The starting design was a 124-residue nanobody modelled against a mostly helical surface of a hemerythrin-like domain-containing protein from Geovibrionaceae. All structures and binding outcomes described here were predicted by computation, and none came from an assay.

Target sequence: MHFPLKSNRYNVIIYITYFCGGTMAVFSEEFSNGIPFMDNSAKRFITELNKLSDAMKNGEGRQYVIFALDFLKDFCETQLAFENKVMLQYYFYDNPNHIKMHEEFRESVIDIIKRYDEFGADHGMPLNVQRMMSSWLARHIGKQDKVLGDYIRVKLTKKEKA

Starting nanobody sequence: EVQLLESGGGLVQPGGSLRLSCAASGFIFSGSGMSWVRQAPGKGPEWVSGIGPLLGKPKYARSVEGRFTISRDNSKNTLYLQMNSLRAEDTAVYYCAKARPAERVRSLENLDHRGQGTLVTVSS

Backbone model:
């Protein structure tokens, strides 16, 4: 089966969805926006998603999911909090919507952590976390963060010339 | 191999305080639920307190709630128990214990390793 030429964004999303139990996500130009702190964060996110997927492939998802949750907790407390500050500093025109997305993601992570603390890792928790991470990668990092990155680059260039 | 080494026990008067420490090695400490278990002379083991691997809510047996505080420092692979307002009935050997992976920390049944213990004696 042939997919359209040069449709890298759709190929990555289809690849992840189609093979989520046995295939790795790959950092690509579609997730890059040329701002080091955002690109490095996307690479780390993909790495941690792939570690969870690999553990699930090996039947160790329940045992491993705590480390994915630890990463996500730190990600929300550091990376997303820093992005919120940057958006406010540069008066990003869509910052209320973007910040809301960050808060909703954080709340979802916290809810799963609370379930883990009360009951341990249930059978479905690894897949739920993997799907949450895959969706964030495709829909937020791959789309919303590119809009933010483009905006920041323009602001930095104009500030230097002004 | 899993190793758990308790310290900080000793003789203390009623109303006094002690802080127990547990140095952990041989496993990924940050991913494990941890507990304190005690065994008084002539009695069976009693779960005292537990704490999950993340920012999990500390949990306590009713007999120690409000007097004991469990905490962990994942950067030092160390578990702590701050014991305040000690009573004679707190006299026991205190053991640091590790929960099985993916299991909660509320019971003795989910624990797969423990240390050799540290003696706490509360006596006037």
């Amino acid at each position: 089966m042939h997919f359209p030429l040069k449709s890298n964004r759709y190929n990555v999303i289809i690849y992840i969805t189609y093979f989520c139990g046995g295939t790795m996500a790959v950092f690509s130009e579609e997730f890059s926006n040329g701002i080091p702190f955002m690109d490095n964060s996307a690479k780390r996110f993909i790495t941690e998603l792939n570690k969870l997927s690999d553990a699930m492939k090996n039947g160790e998802g329940r045992q491993y999911v705590i480390f994915a949750l630890d990463f996500l907790k730190d990600f929300c407390e550091t990376q997303l909090a820093f992005e919120n500050k940057v958006m406010l500093q540069y008066y990003f025109y869509d910052n209320p919507n973007h910040i809301k997305m960050h808060e909703e993601f954080r709340e979802s992570v916290i809810d799963i952590i609370k379930r883990y603390d009360e009951f341990g890792a249930d059978h479905g928790m690894p897949l739920n976390v993997q799907r949450m991470m895959s969706s964030w990668l495709a829909r937020h990092i791959g789309k919303q963060d590119k809009v933010l990155g483009d905006y920041i680059r323009v602001k930095l260039t104009k500030k230097e010339k002004a | 191999e899993v190793q758990l080494l308790e310290s900080g026990g000793g003789l203390v008067q009623p109303g006094g305080s002690l802080r127990l420490s547990c140095a952990a090695s041989g496993f990924i400490f940050s991913g494990s639920g941890m507990s304190w278990v005690r065994q008084a002379p002539g009695k069976g083991p009693e779960w005292v307190s537990g704490i999950g691997p993340l920012l999990g809510k500390p949990k306590y047996a009713r007999s120690v709630e409000g007097r004991f505080t469990i905490s962990r420092d994942n950067s030092k692979n160390t578990l702590y128990l701050q014991m305040n307002s000690l009573r004679a009935e707190d006299t026991a050997v205190y053991y640091c214990a590790k929960a099985r992976p993916a299991e909660r920390v509320r019971s003795l049944e989910n624990l797969d390793h423990r240390g050799q213990g540290t003696l706490v004696t509360v006596s006037s």

Residues are numbered sequentially along each chain, not by an antibody scheme. In CDR1, Ile28 rested on target Phe67. In CDR2, Pro53 lay against target Ile66 and Tyr116, Leu54 sat among target Ile66, Leu69, Asp70 and Ile113, and Leu55 met target Lys73. Target Asp117 formed a hydrogen bond with the backbone of binder Lys57 and a salt bridge with binder Lys59. In CDR3, Pro101 touched target Gln63, Ala102 contacted target Arg62 and Ala121, and Arg106 formed a salt bridge with target Glu118.

## Mutant 1: position 103

With lysine in place of Glu103, affinity was estimated to be far lower than that of the starting design. This CDR3 glutamate had only grazed target Arg62 and Gly120, yet the mutant could not be placed reliably on the target. Putting a positive charge near that arginine may have caused repulsion. The starting design remained the current lead.

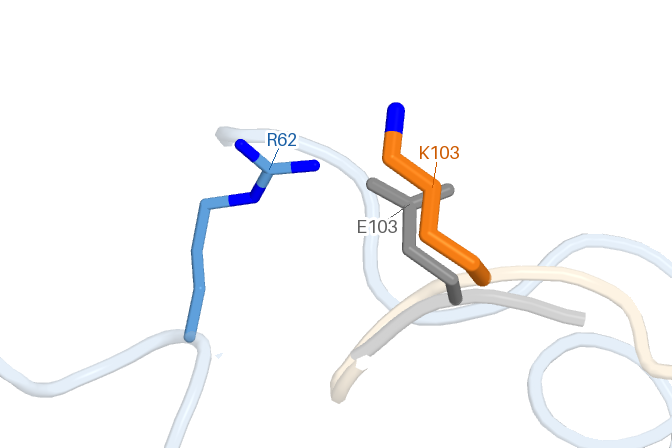
Lysine (orange) in place of Glu103 (gray), with target Arg62 (blue). These views use one predicted model apiece and draw its polar contacts as dashes; only those that persist from model to model count as bonds in the text.

## Mutant 2: position 54

Within the binder, proline in place of Leu54 sharply decreased predicted affinity. The leucine had occupied the largely nonpolar patch of target Ile66, Leu69, Asp70 and Ile113, and no dependable binding mode emerged without it. Proline has less reach and constrains the backbone, so it probably could not reproduce that fit.

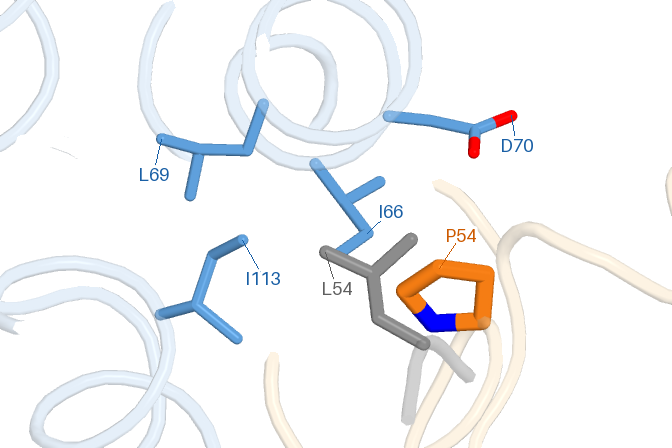
Proline in place of Leu54, overlaid on the lead's pose, with target Ile66, Leu69, Asp70 and Ile113.

## Mutant 3: position 53

With arginine in place of Pro53, the target was expected to be held much more weakly. The proline ring had lain against target Ile66 and Tyr116, whereas the mutant's position was uncertain. A long, charged side chain likely suited these hydrophobic neighbours poorly, and CDR2 may also have lost useful rigidity.

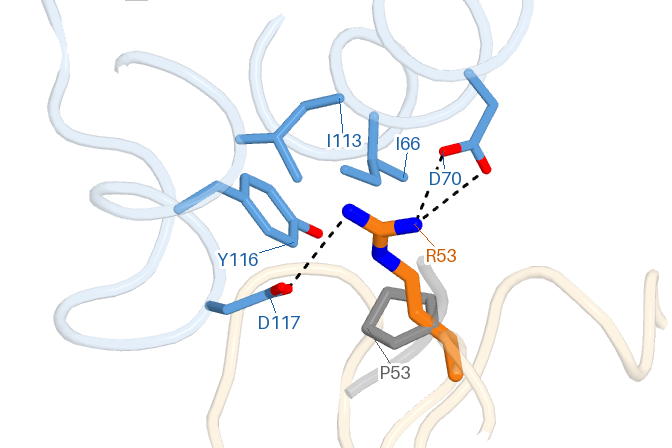
Arginine in place of Pro53, with target Ile66, Asp70, Ile113, Tyr116 and Asp117.

## Mutant 4: position 102

For tryptophan in place of Ala102, predicted affinity was severely compromised. The alanine had sat against target Arg62 and shared a backbone-to-backbone hydrogen bond with target Ala121. The mutant yielded no trustworthy complex, perhaps because a bulky indole could not fit where the two main chains approached so closely.

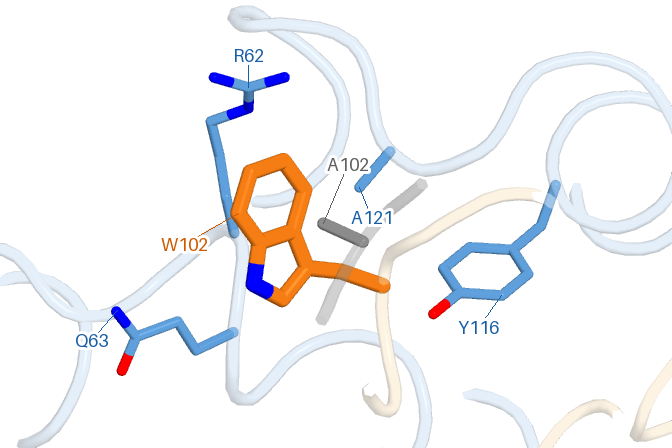
Tryptophan in place of Ala102, with target Arg62, Gln63, Tyr116 and Ala121.

## Mutant 5: position 106

Between the current lead and the mutant with asparagine in place of Arg106, neither was predicted to bind appreciably better. The salt bridge to target Glu118 disappeared, and asparagine made no lasting contact. Binder Lys59 also traded its salt bridge with target Asp117 for a hydrogen bond to that residue's backbone. These ion pairs apparently added little net benefit, and the replacement was not kept.

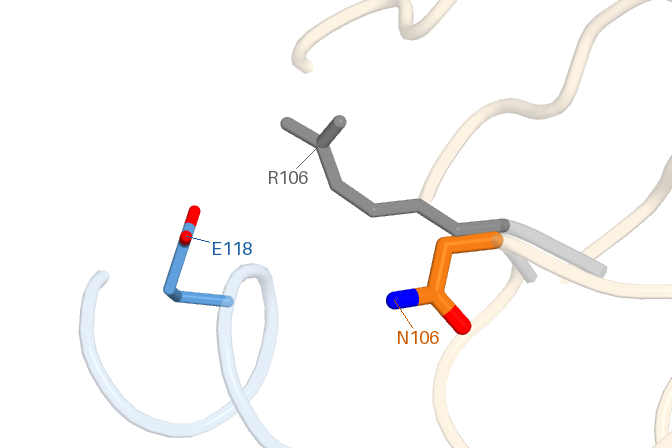
Asparagine in place of Arg106, with target Glu118.

## Mutant 6: position 31

With leucine in place of Gly31, affinity was estimated to be higher than that of the current lead. Glycine had scarcely reached target Ile66 and Phe67, while leucine packed against both and against target Asp70, plausibly burying more nonpolar surface beneath CDR1. Binder Leu54 gained contact with target Tyr116, and the backbones of binder Leu54 and Leu55 gained hydrogen bonds to target Asp117. The salt bridges from binder Lys59 and Arg106 were lost. This mutant became the current lead.

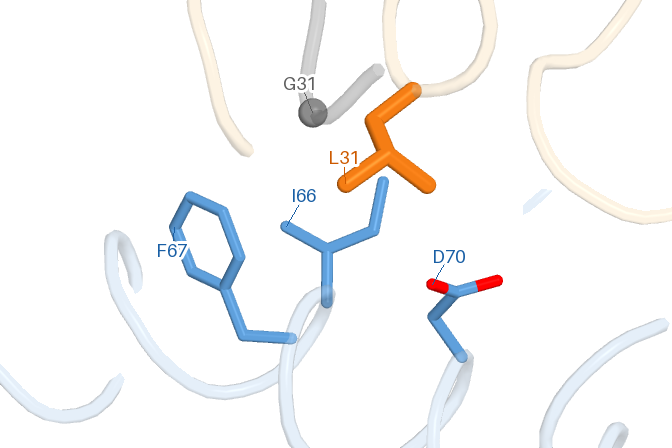
Leucine in place of Gly31, with target Ile66, Phe67 and Asp70.

## Mutant 7: position 54

Phenylalanine in place of Leu54 greatly decreased the binder's computed affinity. Leucine had contacted target Ile66, Leu69, Asp70, Ile113 and Tyr116, with its backbone hydrogen-bonded to target Asp117. The mutant had no well-defined placement. Hydrophobicity alone seemed insufficient here, and the rigid ring was probably too large for the site.

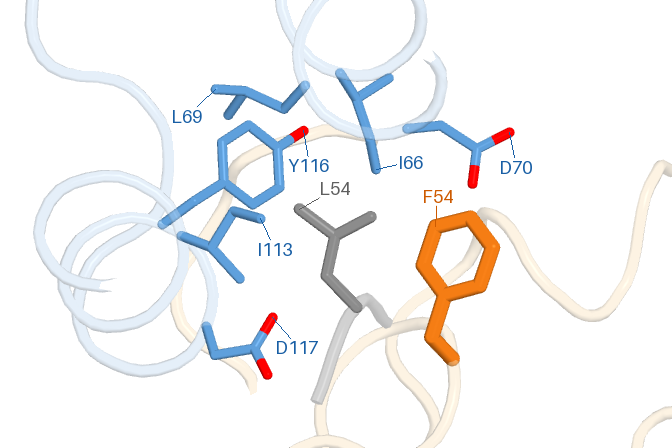
Phenylalanine in place of Leu54, overlaid on the lead's pose, with target Ile66, Leu69, Asp70, Ile113, Tyr116 and Asp117.

## Mutant 8: position 104

With lysine in place of Arg104, the target was expected to be held about equally tightly. Both residues leaned on target Phe119. Each has an aliphatic stem and a positive tip, which may explain why either served beside the aromatic ring. Arginine was retained.

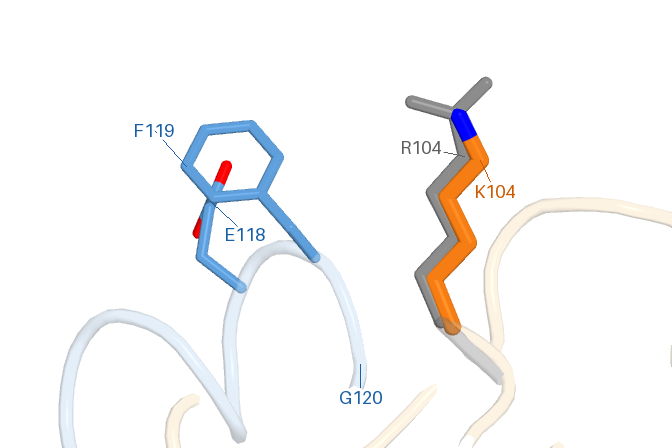
Lysine in place of Arg104, with target Glu118, Phe119 and Gly120.

## Mutant 9: position 103

For tryptophan in place of Glu103, modelled affinity was heavily compromised. In the current lead, the glutamate formed a salt bridge with target Arg62. Tryptophan could not supply that charge pairing and may also have crowded the loop, although the mutant complex was too uncertain to show this.

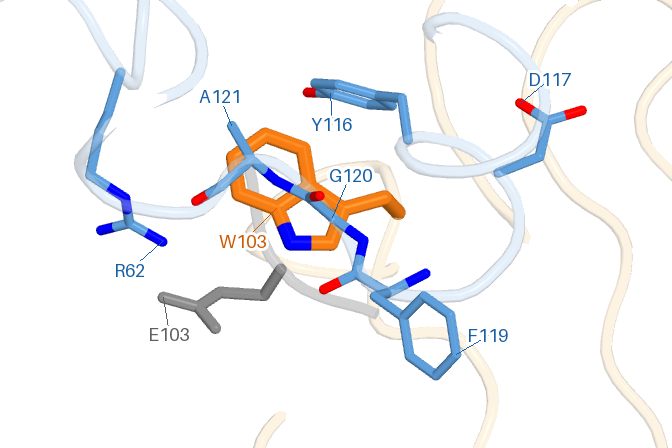
Tryptophan in place of Glu103, overlaid on the lead's pose, with target Arg62, Tyr116, Asp117, Phe119, Gly120 and Ala121.

## Mutant 10: position 103

When lysine in place of Glu103 was compared with the current lead, now carrying Leu31, the lead was by far the better predicted binder. Reversing the charge removed the partner of target Arg62, and again no reliable complex emerged. Together with the tryptophan result, this suggested a preference for an acidic side chain.

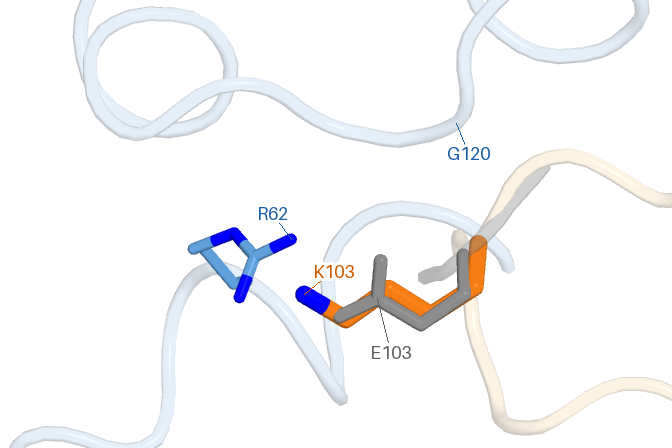
Lysine in place of Glu103, overlaid on the lead's pose, with target Arg62 and Gly120.

## Mutant 11: position 55

With glutamate in place of Leu55, affinity was estimated to be far below that of the current lead. Leucine had rested on target Ile113 and Lys114, with a backbone hydrogen bond to target Asp117. The mutant could not be positioned with confidence. Lost nonpolar contact and repulsion from that aspartate may have outweighed any attraction to the nearby lysine.

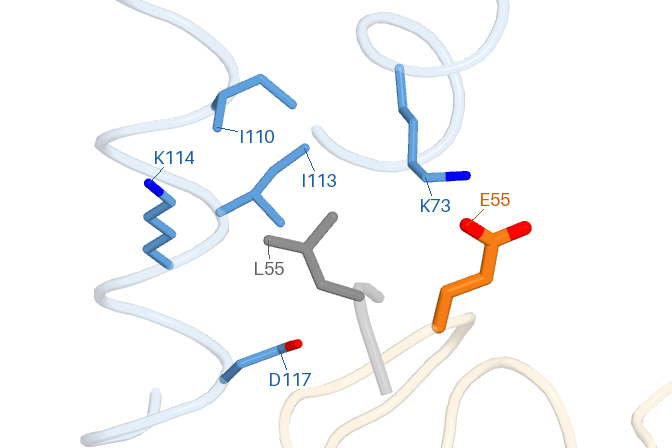
Glutamate in place of Leu55, overlaid on the lead's pose, with target Lys73, Ile110, Ile113, Lys114 and Asp117.

## Mutant 12: position 52

Within CDR2, histidine in place of Gly52 decreased predicted affinity. Glycine had only brushed target Asp117, whereas histidine hydrogen-bonded to its backbone and pressed against both it and target Glu118. However, three hydrogen bonds were lost: from the binder's Gly56 backbone to target Asp117, from binder Lys59 to that aspartate's backbone, and from the binder's Ala102 backbone to target Arg62. The ring may have made room for itself at the expense of the surrounding interface.

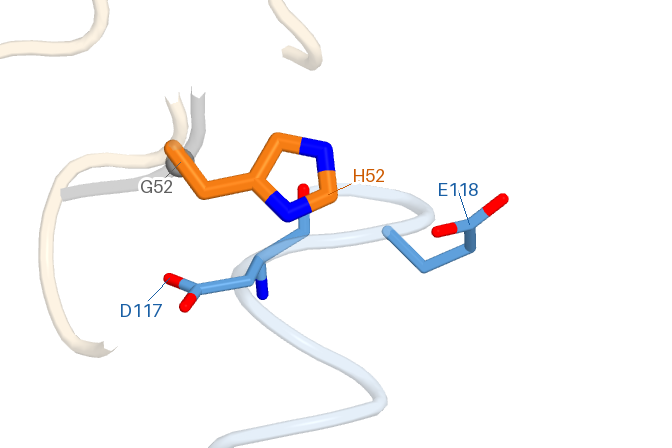
Histidine in place of Gly52, with target Asp117 and Glu118.

## Mutant 13: position 52

With serine in place of Gly52, the target was expected to be held more tightly. Serine turned a marginal contact with target Asp117 into close packing and a hydrogen bond. Binder Gly56 lost its backbone bond to that aspartate, and binder Lys59 no longer touched target Glu118. Unlike histidine, serine was presumably small enough to add a polar contact with little disturbance. This mutant, carrying Leu31 and Ser52, became the current lead.

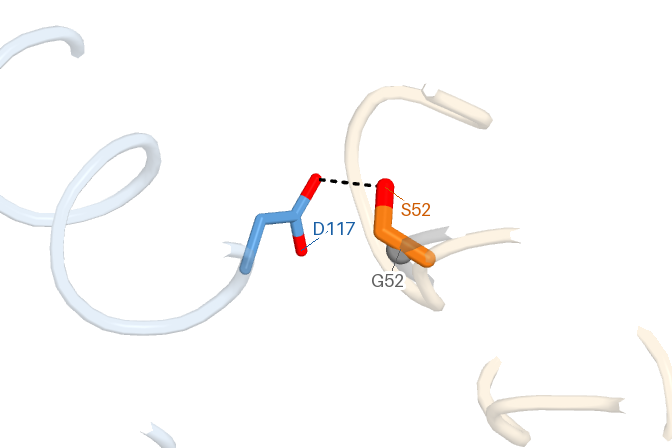
Serine in place of Gly52, with target Asp117.

## Mutant 14: position 31

For aspartate in place of Leu31, computed affinity was severely compromised. Leucine had lain against target Phe67 and Asp70, and the mutant found no convincing orientation. A carboxylate would be expected to cover the aromatic ring poorly and to repel the target's aspartate.

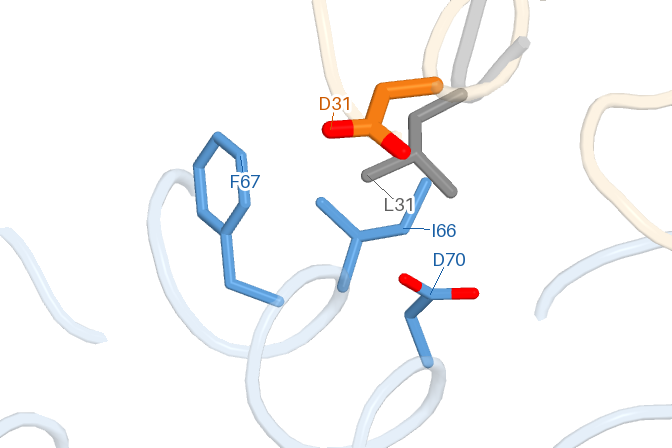
Aspartate in place of Leu31, overlaid on the lead's pose, with target Ile66, Phe67 and Asp70.

## Mutant 15: position 31

Between the current lead and the mutant with phenylalanine in place of Leu31, the lead was predicted to bind much better. The ring kept the contacts with target Phe67 and Asp70 and added target Ile66, but binder Pro53 lost contact with target Asp117, and binder Leu54 with target Tyr116. Extra bulk may have shifted CDR2, though the contacts did not fully explain so large a drop.

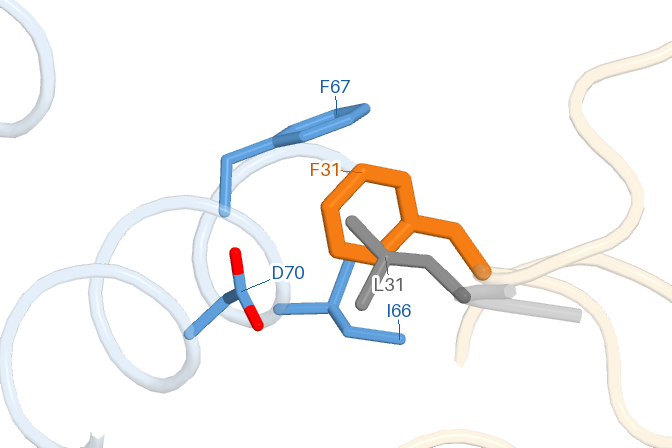
Phenylalanine in place of Leu31, with target Ile66, Phe67 and Asp70.

## Mutant 16: position 54

With isoleucine in place of Leu54, affinity was estimated to be lower than that of the current lead. Isoleucine still met target Ile66, Leu69, Asp70 and Ile113, but not Tyr116. Binder residues 54 and 55 both gained contact with target Lys73 and lost their backbone hydrogen bonds to target Asp117, which also lost contact with binder Pro53. Branching closer to the backbone seemed to draw the loop away from that aspartate.

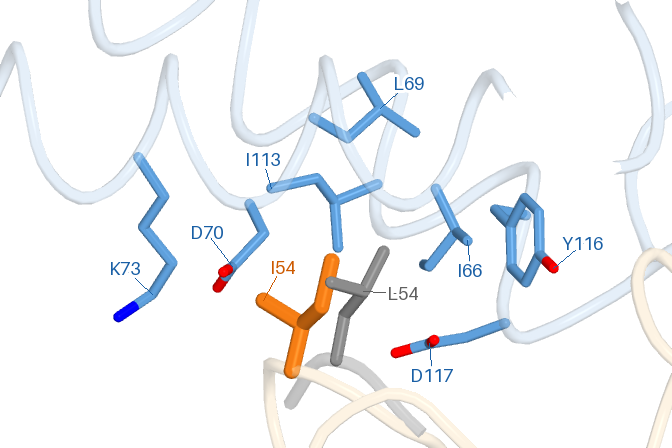
Isoleucine in place of Leu54, with target Ile66, Leu69, Asp70, Lys73, Ile113, Tyr116 and Asp117.

## Mutant 17: position 106

Within CDR3, glycine in place of Arg106 increased predicted affinity. Neither residue touched the target consistently. Elsewhere, binder Pro53 lost its packing against target Asp117, and binder Lys59 its hydrogen bond to that residue's backbone. The contacts therefore did not explain the gain, although glycine may have allowed a more favorable loop shape. The replacement joined Leu31 and Ser52 in the current lead.

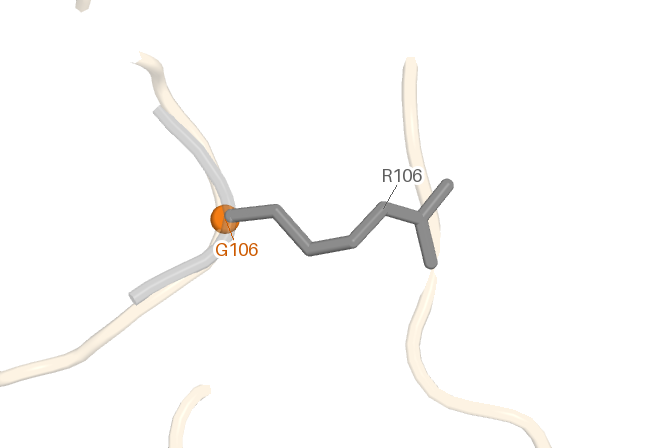
Glycine in place of Arg106, with no target residue near enough to be drawn.

## Mutant 18: position 104

With lysine in place of Arg104 in this new background, the target was expected to be held about as tightly as before. Contact with target Phe119 again persisted, consistent with either long, basic side chain fitting there. The current lead kept its arginine.

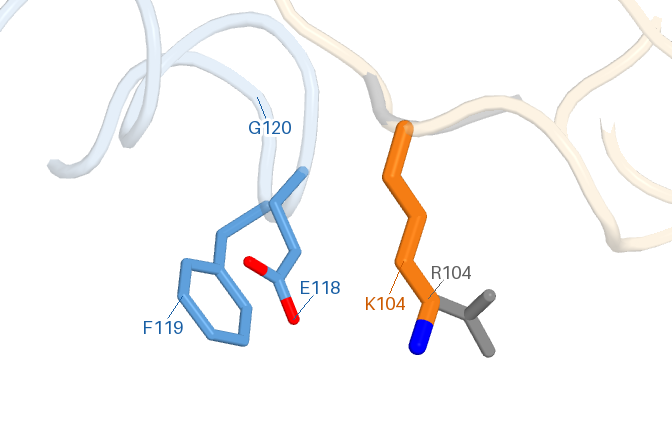
Lysine in place of Arg104, with target Glu118, Phe119 and Gly120.

## The best design and the target's preferences

The best design overall was mutant 17, which combined leucine in place of Gly31, serine in place of Gly52 and glycine in place of Arg106. It was predicted to bind far better than the starting design, and its interface was modelled with confidence.

Final nanobody sequence: EVQLLESGGGLVQPGGSLRLSCAASGFIFSLSGMSWVRQAPGKGPEWVSGISPLLGKPKYARSVEGRFTISRDNSKNTLYLQMNSLRAEDTAVYYCAKARPAERVGSLENLDHRGQGTLVTVSS

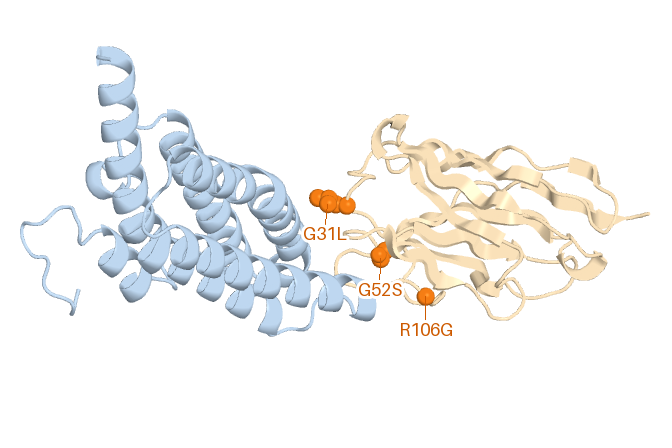
The whole final complex, with the target in pale blue, the binder in pale orange and the side chains that differ from the start as orange spheres.

The predictions favored closely fitting nonpolar side chains against the target's helices: binder Leu31 beside Ile28 on target Phe67, binder Pro53 on target Ile66 and Tyr116, binder Leu54 among target Ile66, Leu69, Ile113 and Tyr116, and binder Leu55 on target Ile113 and Lys114. They also favored hydrogen bonds to target Asp117, supplied by a small polar serine at binder position 52 and the backbones at 54 and 55. In CDR3, the preferred arrangement was a small residue at 102 and an acidic one at 103, both meeting target Arg62, with arginine or lysine at 104 against target Phe119 and glycine at 106.

The predictions disfavored aromatic rings at binder positions 31, 52, 54, 102 and 103, acidic residues at 31 and 55, arginine at 53 and lysine at 103. At 54, proline and even the closely related isoleucine fell short of leucine, suggesting that this surface selected for side-chain shape as well as hydrophobicity.